**Notes on designing a nanobody against UPF0235 protein F2940_03195**

The target is UPF0235 protein F2940_03195 from an Actinomycetota bacterium, and the sequence shown may be only one domain of it.

Target sequence: MNDPHLWWEGTATGMNLFVRVVPGAKKSEIAAITAEYVRIRLHAQAVEGQANAELLRFIAQWCNVRKSAVSLVNGEHARLKKVAIDGLYCPPDTTMF

The binder is a nanobody, and both chains are numbered straight through from their first residue. Starting sequence: QVQLQESGGGLVQAGGSLRLSCAASGSIFRFVAMGWYRQAPGKQRELVAVIMGRLKLYADSVKGRFTISRDNAKNTVYLQMDSLRPEDTAVYYCNAIDRRRPEEQYWGQGTQVTVSS

Predicted starting complex, target first:
Amino acid sequence: MNDPHLWWEGTATGMNLFVRVVPGAKKSEIAAITAEYVRIRLHAQAVEGQANAELLRFIAQWCNVRKSAVSLVNGEHARLKKVAIDGLYCPPDTTMF
Amino acid sequence: QVQLQESGGGLVQAGGSLRLSCAASGSIFRFVAMGWYRQAPGKQRELVAVIMGRLKLYADSVKGRFTISRDNAKNTVYLQMDSLRPEDTAVYYCNAIDRRRPEEQYWGQGTQVTVSS
Repeated sequence: MNDPHLWWEGTATGMNLFVRVVPGAKKSEIAAITAEYVRIRLHAQAVEGQANAELLRFIAQWCNVRKSAVSLVNGEHARLKKVAIDGLYCPPDTTMF
Repeated sequence: QVQLQESGGGLVQAGGSLRLSCAASGSIFRFVAMGWYRQAPGKQRELVAVIMGRLKLYADSVKGRFTISRDNAKNTVYLQMDSLRPEDTAVYYCNAIDRRRPEEQYWGQGTQVTVSS
């Protein structure tokens, strides 16, 4: 696995996203897409379990997939999180950014 | 079989410019993303720029100096490199990600860019 990565990568079963989260926002939204990660503001308190749950919900909504297709691969306690999305092989259209 | 052919590398003085080209052997619409990576001796390969649809993203170290672009008719992606610095010296690789099988990435052979003081 190469250390440098794009903000997403394809897998055999779908794709992974690399995400940085900022909890405590008024609404959940994509704040920015950089070369290496997506920055997401979350409408959740800065309590780790609540923030992770809202992250997965928001990503499922953004990608238009079932919540069960979205899971946290690693980074539960880290600022940079890796999120798997099963059954979606390319990210949603991001041309608005 | 997909082939990516880079060209345009060379020796240039600091502050100068180069344009790299990456020609694909077929339609670039096959790829969900194309981009440029670079690797200097003794360093890890790093992302430089990527184009995905209309989205263009750059590493922080090259923002404002490098521009990625695409010519769909020529199935070619370009990297315009301006205000070059000695630290931009590296082998530059073209990269493409298959739309249908995005776990598959394709790489060119690399083109050397050397920026002298």

Every structure and every binding result described here was computed by a model; none was measured in a laboratory.

The first mutant carried a single mutation in CDR1 of the binder, valine 32 to methionine. It was predicted to bind worse, so the working design remained the starting sequence. The model could not settle on a reliable placement for either version, so no contacts of Val32 or Met32 could be read. Both side chains are hydrophobic, methionine being the longer and more flexible, and nothing in the structures explained the drop.

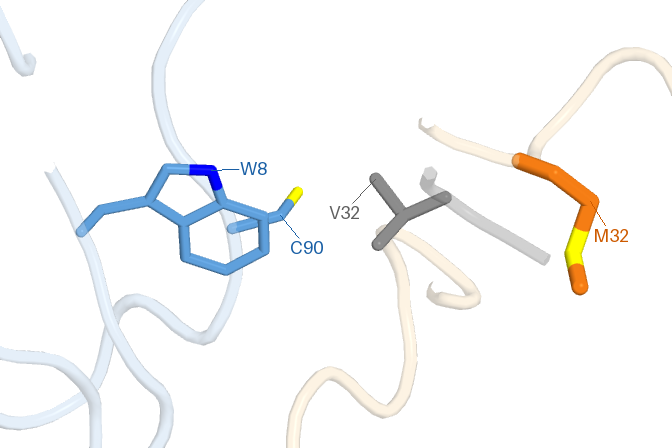
Close-up of valine 32 to methionine, with the old side chain in gray, the new one in orange and the target's Trp8 and Cys90 in blue. The close-ups each come from a single predicted structure, whose polar contacts are dashed; the text goes by what most predictions agree on, which may be fewer bonds.

The next mutant combined two mutations: arginine 54 to lysine in CDR2 and proline 102 to tryptophan in CDR3. Computed binding went down, and neither mutation was kept. Arginine to lysine preserves the positive charge, while proline to tryptophan swaps a compact ring for a large aromatic one. The bulk of tryptophan may have been the greater disturbance, but the two changes came together and the binder still had no trustworthy placement, so the loss could not be assigned to either.

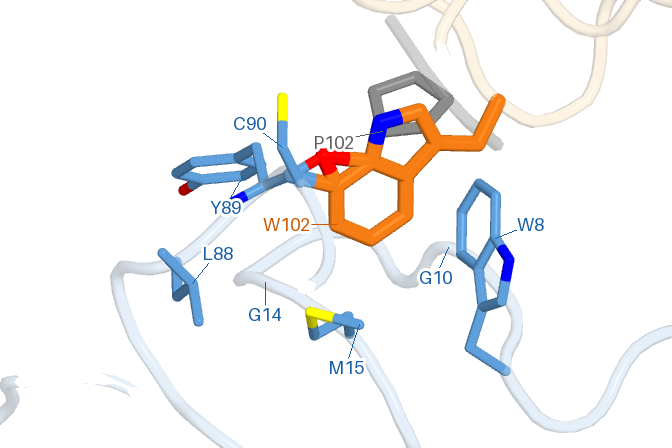
Close-up of proline 102 to tryptophan, with the target's Trp8, Tyr89, Cys90 and neighboring residues.

Glutamate 103 to tyrosine came next, also in CDR3. Computed binding hardly moved, and the working design kept its glutamate. The mutation removed a negative charge and added an aromatic ring, a considerable change in chemistry. With the position of the binder on the target still uncertain, a neutral result said little about what residue 103 would do in a well-placed complex.

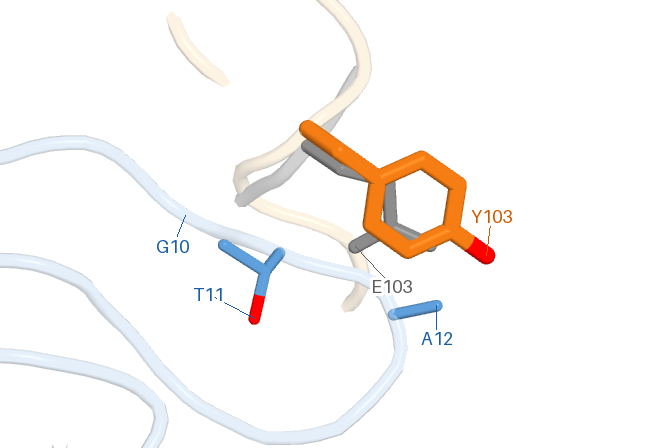
Close-up of glutamate 103 to tyrosine, with the target's Gly10, Thr11 and Ala12.

The same position then received a different side chain, glutamate 103 to leucine. Again the prediction was about level with the working design, which did not change. Leucine is hydrophobic and uncharged, so charged, aromatic and aliphatic side chains had now all given similar results here. No contacts were available to explain this, because the model still placed the loop without confidence.

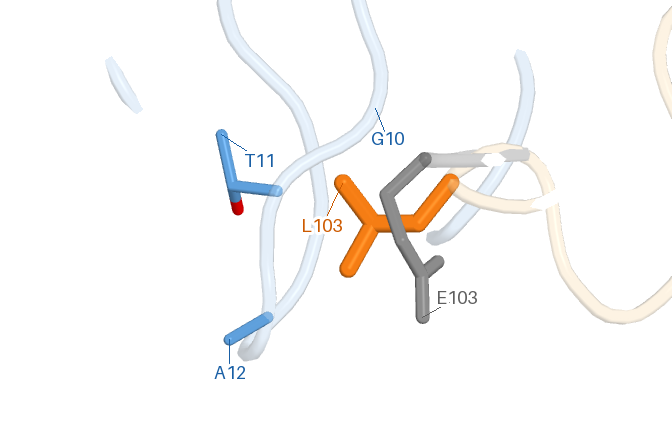
Close-up of glutamate 103 to leucine, with the target's Gly10, Thr11 and Ala12.

In CDR2, arginine 54 to threonine followed. This mutant was predicted to bind about as well as its parent, and arginine stayed. The mutation gave up a long, positively charged side chain for a short, neutral, polar one. That the prediction barely responded suggests that the charge at residue 54 was not critical, although there was no reliable interface in which to check this.

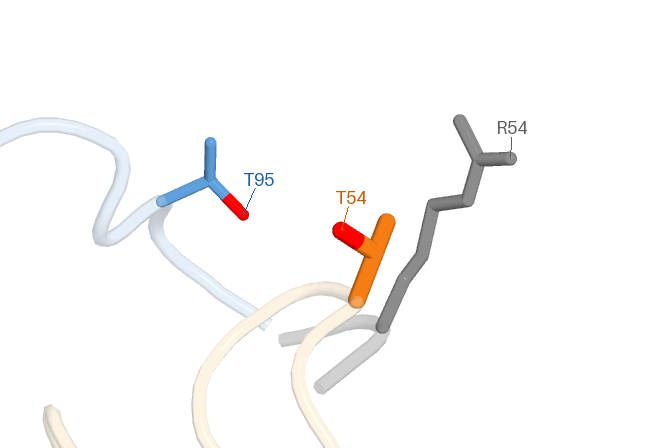
Close-up of arginine 54 to threonine, with the target's Thr95.

Tyrosine 58 to leucine, near the end of CDR2, was the next mutation. It left computed binding essentially unchanged, and tyrosine was retained. Leucine lacks both the aromatic ring and the hydroxyl group of tyrosine. Losing them made no clear difference, and without a dependable placement the structures could not say whether Tyr58 met the target at all.

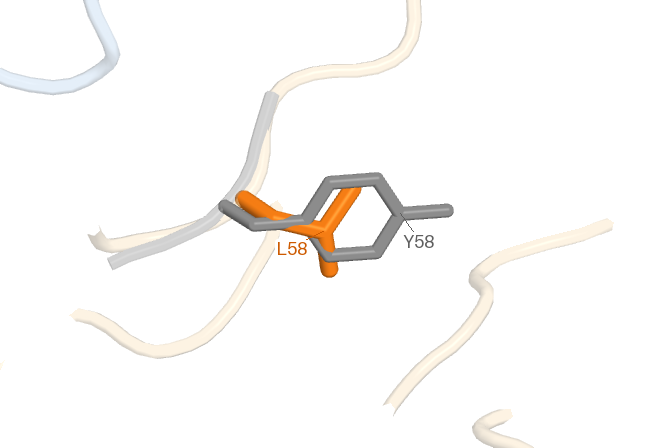
Close-up of tyrosine 58 to leucine, where no target residue is close enough to be drawn.

One residue earlier in the same loop, leucine 57 to histidine was introduced. It was predicted to diminish binding, and the working design kept Leu57. Histidine is more polar than leucine, so the result would fit a position that prefers a greasy side chain. That was only an inference, since neither version had contacts that could be trusted.

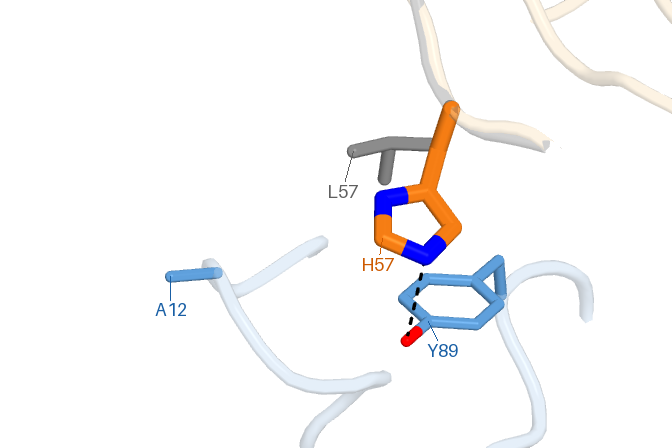
Close-up of leucine 57 to histidine, with the old binder laid onto the new pose and the target's Ala12 and Tyr89 drawn.

The next mutant returned to CDR3 with proline 102 to threonine. Computed binding went up by a large margin, and this became the working design. It was also the first version with a confident placement. Thr102 rested against the target's Trp8 and Tyr89, and its side chain formed a hydrogen bond to the backbone of Tyr89. Proline has no polar group on its side chain with which to make such a bond, whereas threonine offers both a hydroxyl and a small methyl group, which probably accounts for much of the gain.

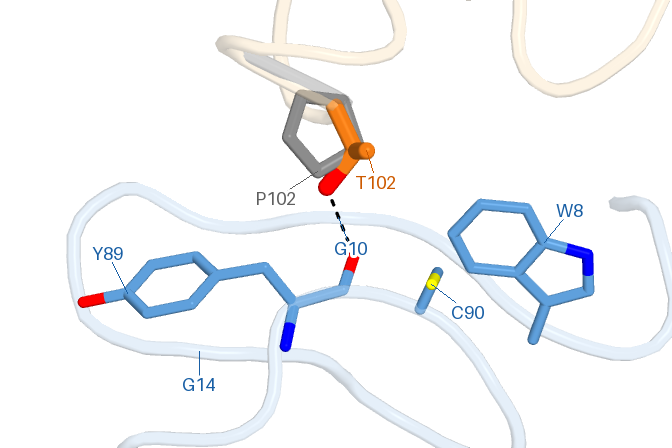
Close-up of proline 102 to threonine, with the target's Trp8, Tyr89, Cys90 and nearby glycines.

Two mutations were then made together, leucine 55 to histidine in CDR2 and threonine 102 to asparagine in CDR3. The double mutant was predicted to bind far worse, so the working design kept Leu55 and Thr102. Before the change, Leu55 made only light contact with the target's Trp7 and Thr94, while Thr102 held Trp8 and Tyr89. Afterwards the confident placement was gone. Asparagine is polar and can form hydrogen bonds, so polarity at 102 was evidently not sufficient in this pairing, but the separate effects could not be untangled.

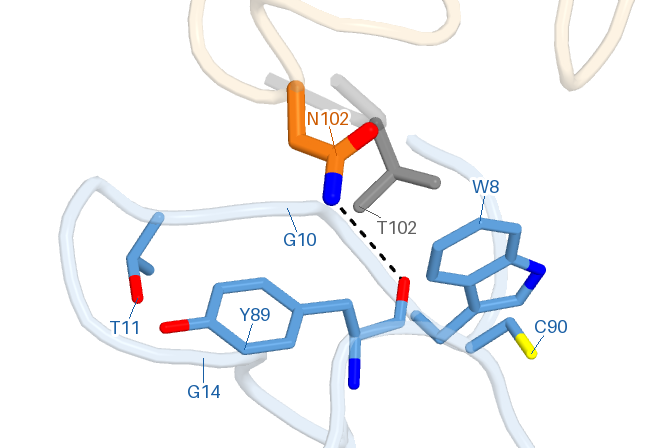
Close-up of threonine 102 to asparagine, with the target's Trp8, Tyr89, Cys90 and nearby residues.

Another double mutant paired leucine 57 to serine with threonine 102 to serine. Computed binding went down sharply, and neither serine was carried forward. Leu57 had been lying against the target's Trp7, Ile33, Thr34 and Ala35; Ser57 kept only Ala35. Ser102 still bonded to the backbone of Tyr89 and touched Trp8, but no longer rested against the Tyr89 side chain. Met52 of the binder gained contact with Trp7. The likeliest reading is a loss of hydrophobic contact, since serine is smaller and more polar than leucine and lacks threonine's methyl group, though the share of each mutation was unknown.

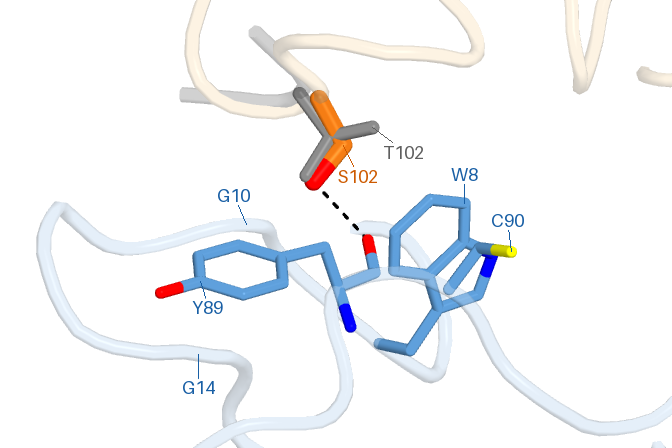
Close-up of threonine 102 to serine, with the target's Trp8, Tyr89, Cys90 and nearby glycines.

Leucine 55 to phenylalanine then tested that CDR2 position alone. The mutant was predicted to bind worse, and leucine stayed. Phe55 rested more firmly against the target's Thr94 than Leu55 had, but its slight touch on Trp7 was lost. Around it, Met52 reached Thr94 while Arg54 let go of Thr95. Perhaps the larger aromatic ring disturbed its neighbors; the contact changes, mixed as they were, did not settle the matter.

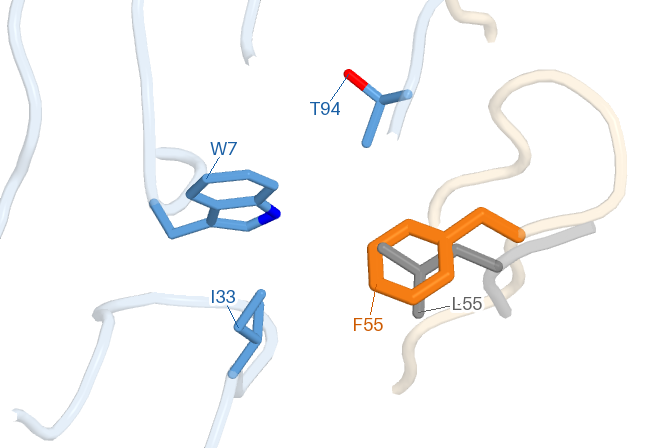
Close-up of leucine 55 to phenylalanine, with the target's Trp7, Ile33 and Thr94.

Glutamate 103 to tyrosine now reappeared, this time in the design carrying Thr102. It was predicted to bind far worse, and Glu103 was kept. In the working design Glu103 sat against the target's Thr11; with tyrosine, the confident placement disappeared. Glutamate is a plausible neighbor for a polar threonine, and the bulkier tyrosine may not have been accommodated. The same mutation had been neutral in the starting sequence, which shows that a result obtained without a settled interface may not carry over to one that has it.

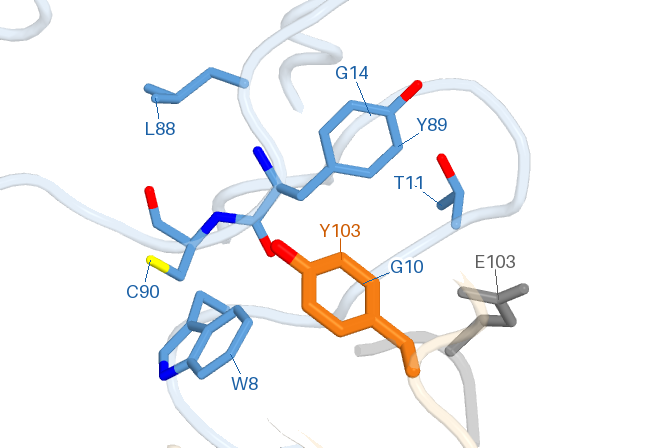
Close-up of glutamate 103 to tyrosine, with the variant laid onto the earlier design's pose and the target's Trp8, Thr11, Tyr89 and nearby residues drawn.

A further double mutant joined leucine 57 to tryptophan with threonine 102 to tyrosine. Computed binding went down by a large amount, and the working design was unchanged. Leu57 had its broad contact with Trp7, Ile33, Thr34 and Ala35 on the target, and Thr102 its contacts with Trp8 and Tyr89 plus the hydrogen bond. None of these could be relied on in the mutant. Two large aromatic side chains probably did not fit where two smaller ones had, but the pair could not be separated.

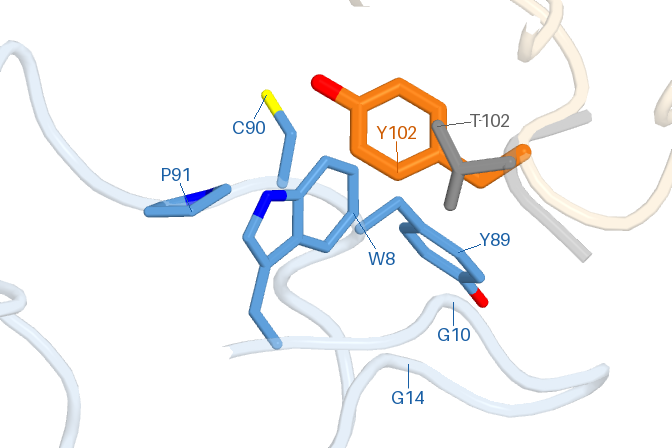
Close-up of threonine 102 to tyrosine, with the variant laid onto the earlier design's pose and the target's Trp8, Tyr89, Cys90, Pro91 and nearby glycines drawn.

Tyrosine 58 to proline was next, in CDR2. The mutation was predicted to boost binding, and proline 58 entered the working design. Tyr58 had made only a glancing contact with the target's Ala35, and Pro58 made the same glancing contact. The gain therefore did not come from any visible new interaction, and the contacts left it unexplained.

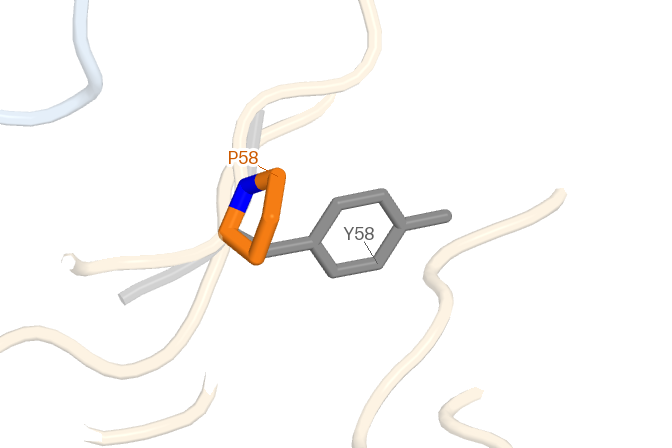
Close-up of tyrosine 58 to proline, where no target residue is close enough to be drawn.

In CDR1, phenylalanine 29 to serine exchanged a large aromatic side chain for a small polar one. Computed binding stayed about where it was, and phenylalanine was kept. Neither Phe29 nor Ser29 had a lasting contact with the target, which fits the flat result. Elsewhere, the binder's Asp60 came near the target's Glu36, a pairing of like charges that is unfavorable in principle but had no clear effect on the outcome.

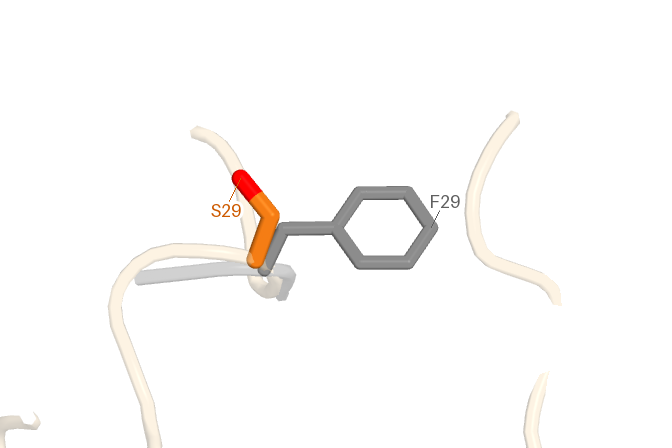
Close-up of phenylalanine 29 to serine, where no target residue is close enough to be drawn.

The next mutant changed two neighbors in CDR3, threonine 102 to methionine and glutamate 103 to leucine. It was predicted to bind worse, so both original residues stayed. Met102 touched more of the target than Thr102 had, reaching Gly10, Met15, Cys90 and Pro91 as well as Trp8 and Tyr89, and Leu103 added Gly10 to Thr11. Val32, Met52 and Leu55 also picked up contacts. What went missing was the side-chain hydrogen bond to the Tyr89 backbone, which methionine cannot make. That loss may have outweighed the added hydrophobic contact, although the removal of Glu103's charge could have contributed too.

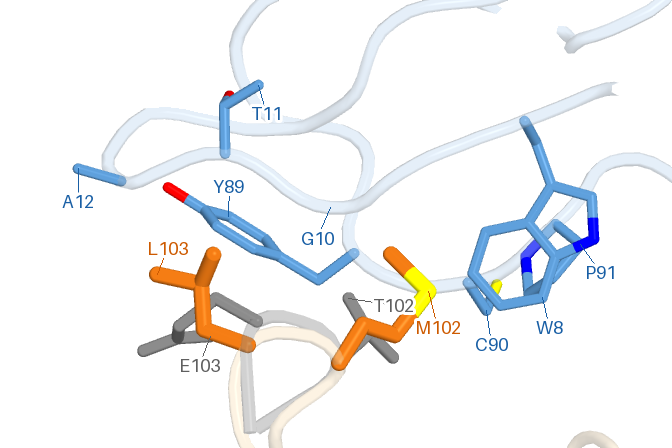
Close-up of threonine 102 to methionine and glutamate 103 to leucine, with the target's Trp8, Thr11, Tyr89, Cys90, Pro91 and nearby residues.

Valine 32 to isoleucine in CDR1 was combined with glutamate 104 to valine in CDR3. Computed binding went up, and both mutations joined the working design. Val32 had rested against the target's Trp8; Ile32 kept that contact and added Cys90, as might be expected of a slightly larger hydrophobic side chain. Residue 104 had no steady contact with the target before or after. Ile32 thus offers the more visible explanation, but Val104 was never tested alone and may have played a part.

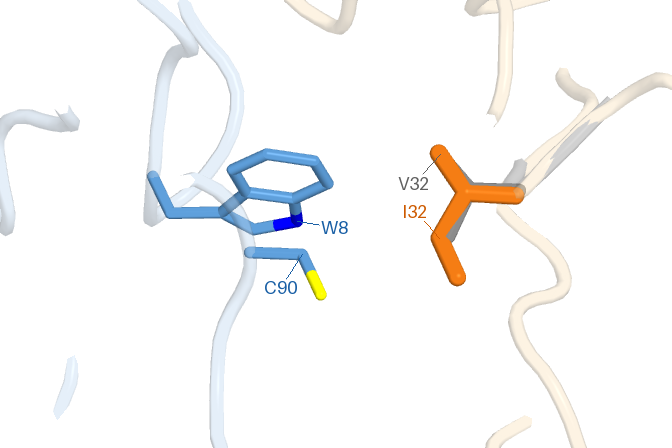
Close-up of valine 32 to isoleucine, with the target's Trp8 and Cys90.

The best design overall was this one, which carries isoleucine 32, proline 58, threonine 102 and valine 104. It was predicted to bind far better than the starting sequence, and its interface was modelled with confidence.

Final sequence: QVQLQESGGGLVQAGGSLRLSCAASGSIFRFIAMGWYRQAPGKQRELVAVIMGRLKLPADSVKGRFTISRDNAKNTVYLQMDSLRPEDTAVYYCNAIDRRRTEVQYWGQGTQVTVSS

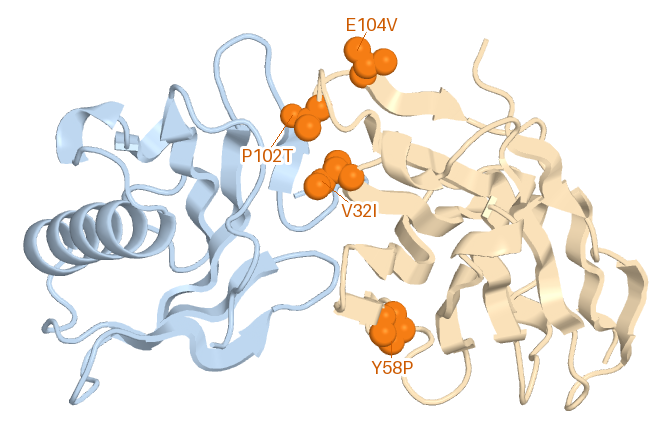
The whole final complex, with the target in pale blue, the binder in pale orange, and the side chains that differ from the start shown as orange spheres.

What the predictions favor for this target is a mostly hydrophobic binding surface with a few well-placed polar groups. Residue 102 of the binder carries the clearest lesson. It calls for a small side chain that can both hydrogen bond to the backbone of the target's Tyr89 and rest against Trp8 and Tyr89. Threonine did both. Proline was far weaker, and asparagine, serine, tyrosine and methionine all accompanied losses, though each of those four came with a second mutation.

Residue 57 favors leucine, which in the final model lies against Ile33 and Ala35. Histidine was worse even alone; serine and tryptophan appeared only in losing pairs. Residue 32 suits a compact hydrophobic side chain facing Trp8 and Cys90. Isoleucine was there when binding improved, with the credit shared, while methionine did worse before any reliable placement existed. Residue 103 is best left as glutamate beside Thr11, since tyrosine there was costly once the interface had formed. At residue 55, leucine was preferred to phenylalanine.

Around these, the binder's Tyr37, Leu47, Val50, Met52 and Ile97 met the target's Pro4, Leu6, Trp8, Ala35 and Pro91. They were never mutated, so their importance is presumed from contact alone. Proline at residue 58 is favored for reasons the model does not reveal, and residues 29 and 54 appear tolerant, the latter judged only before a confident placement. The main things to avoid are bulky aromatic side chains at 102 and 103, polar replacements for Leu57, and the assumption that more contact means better predicted binding.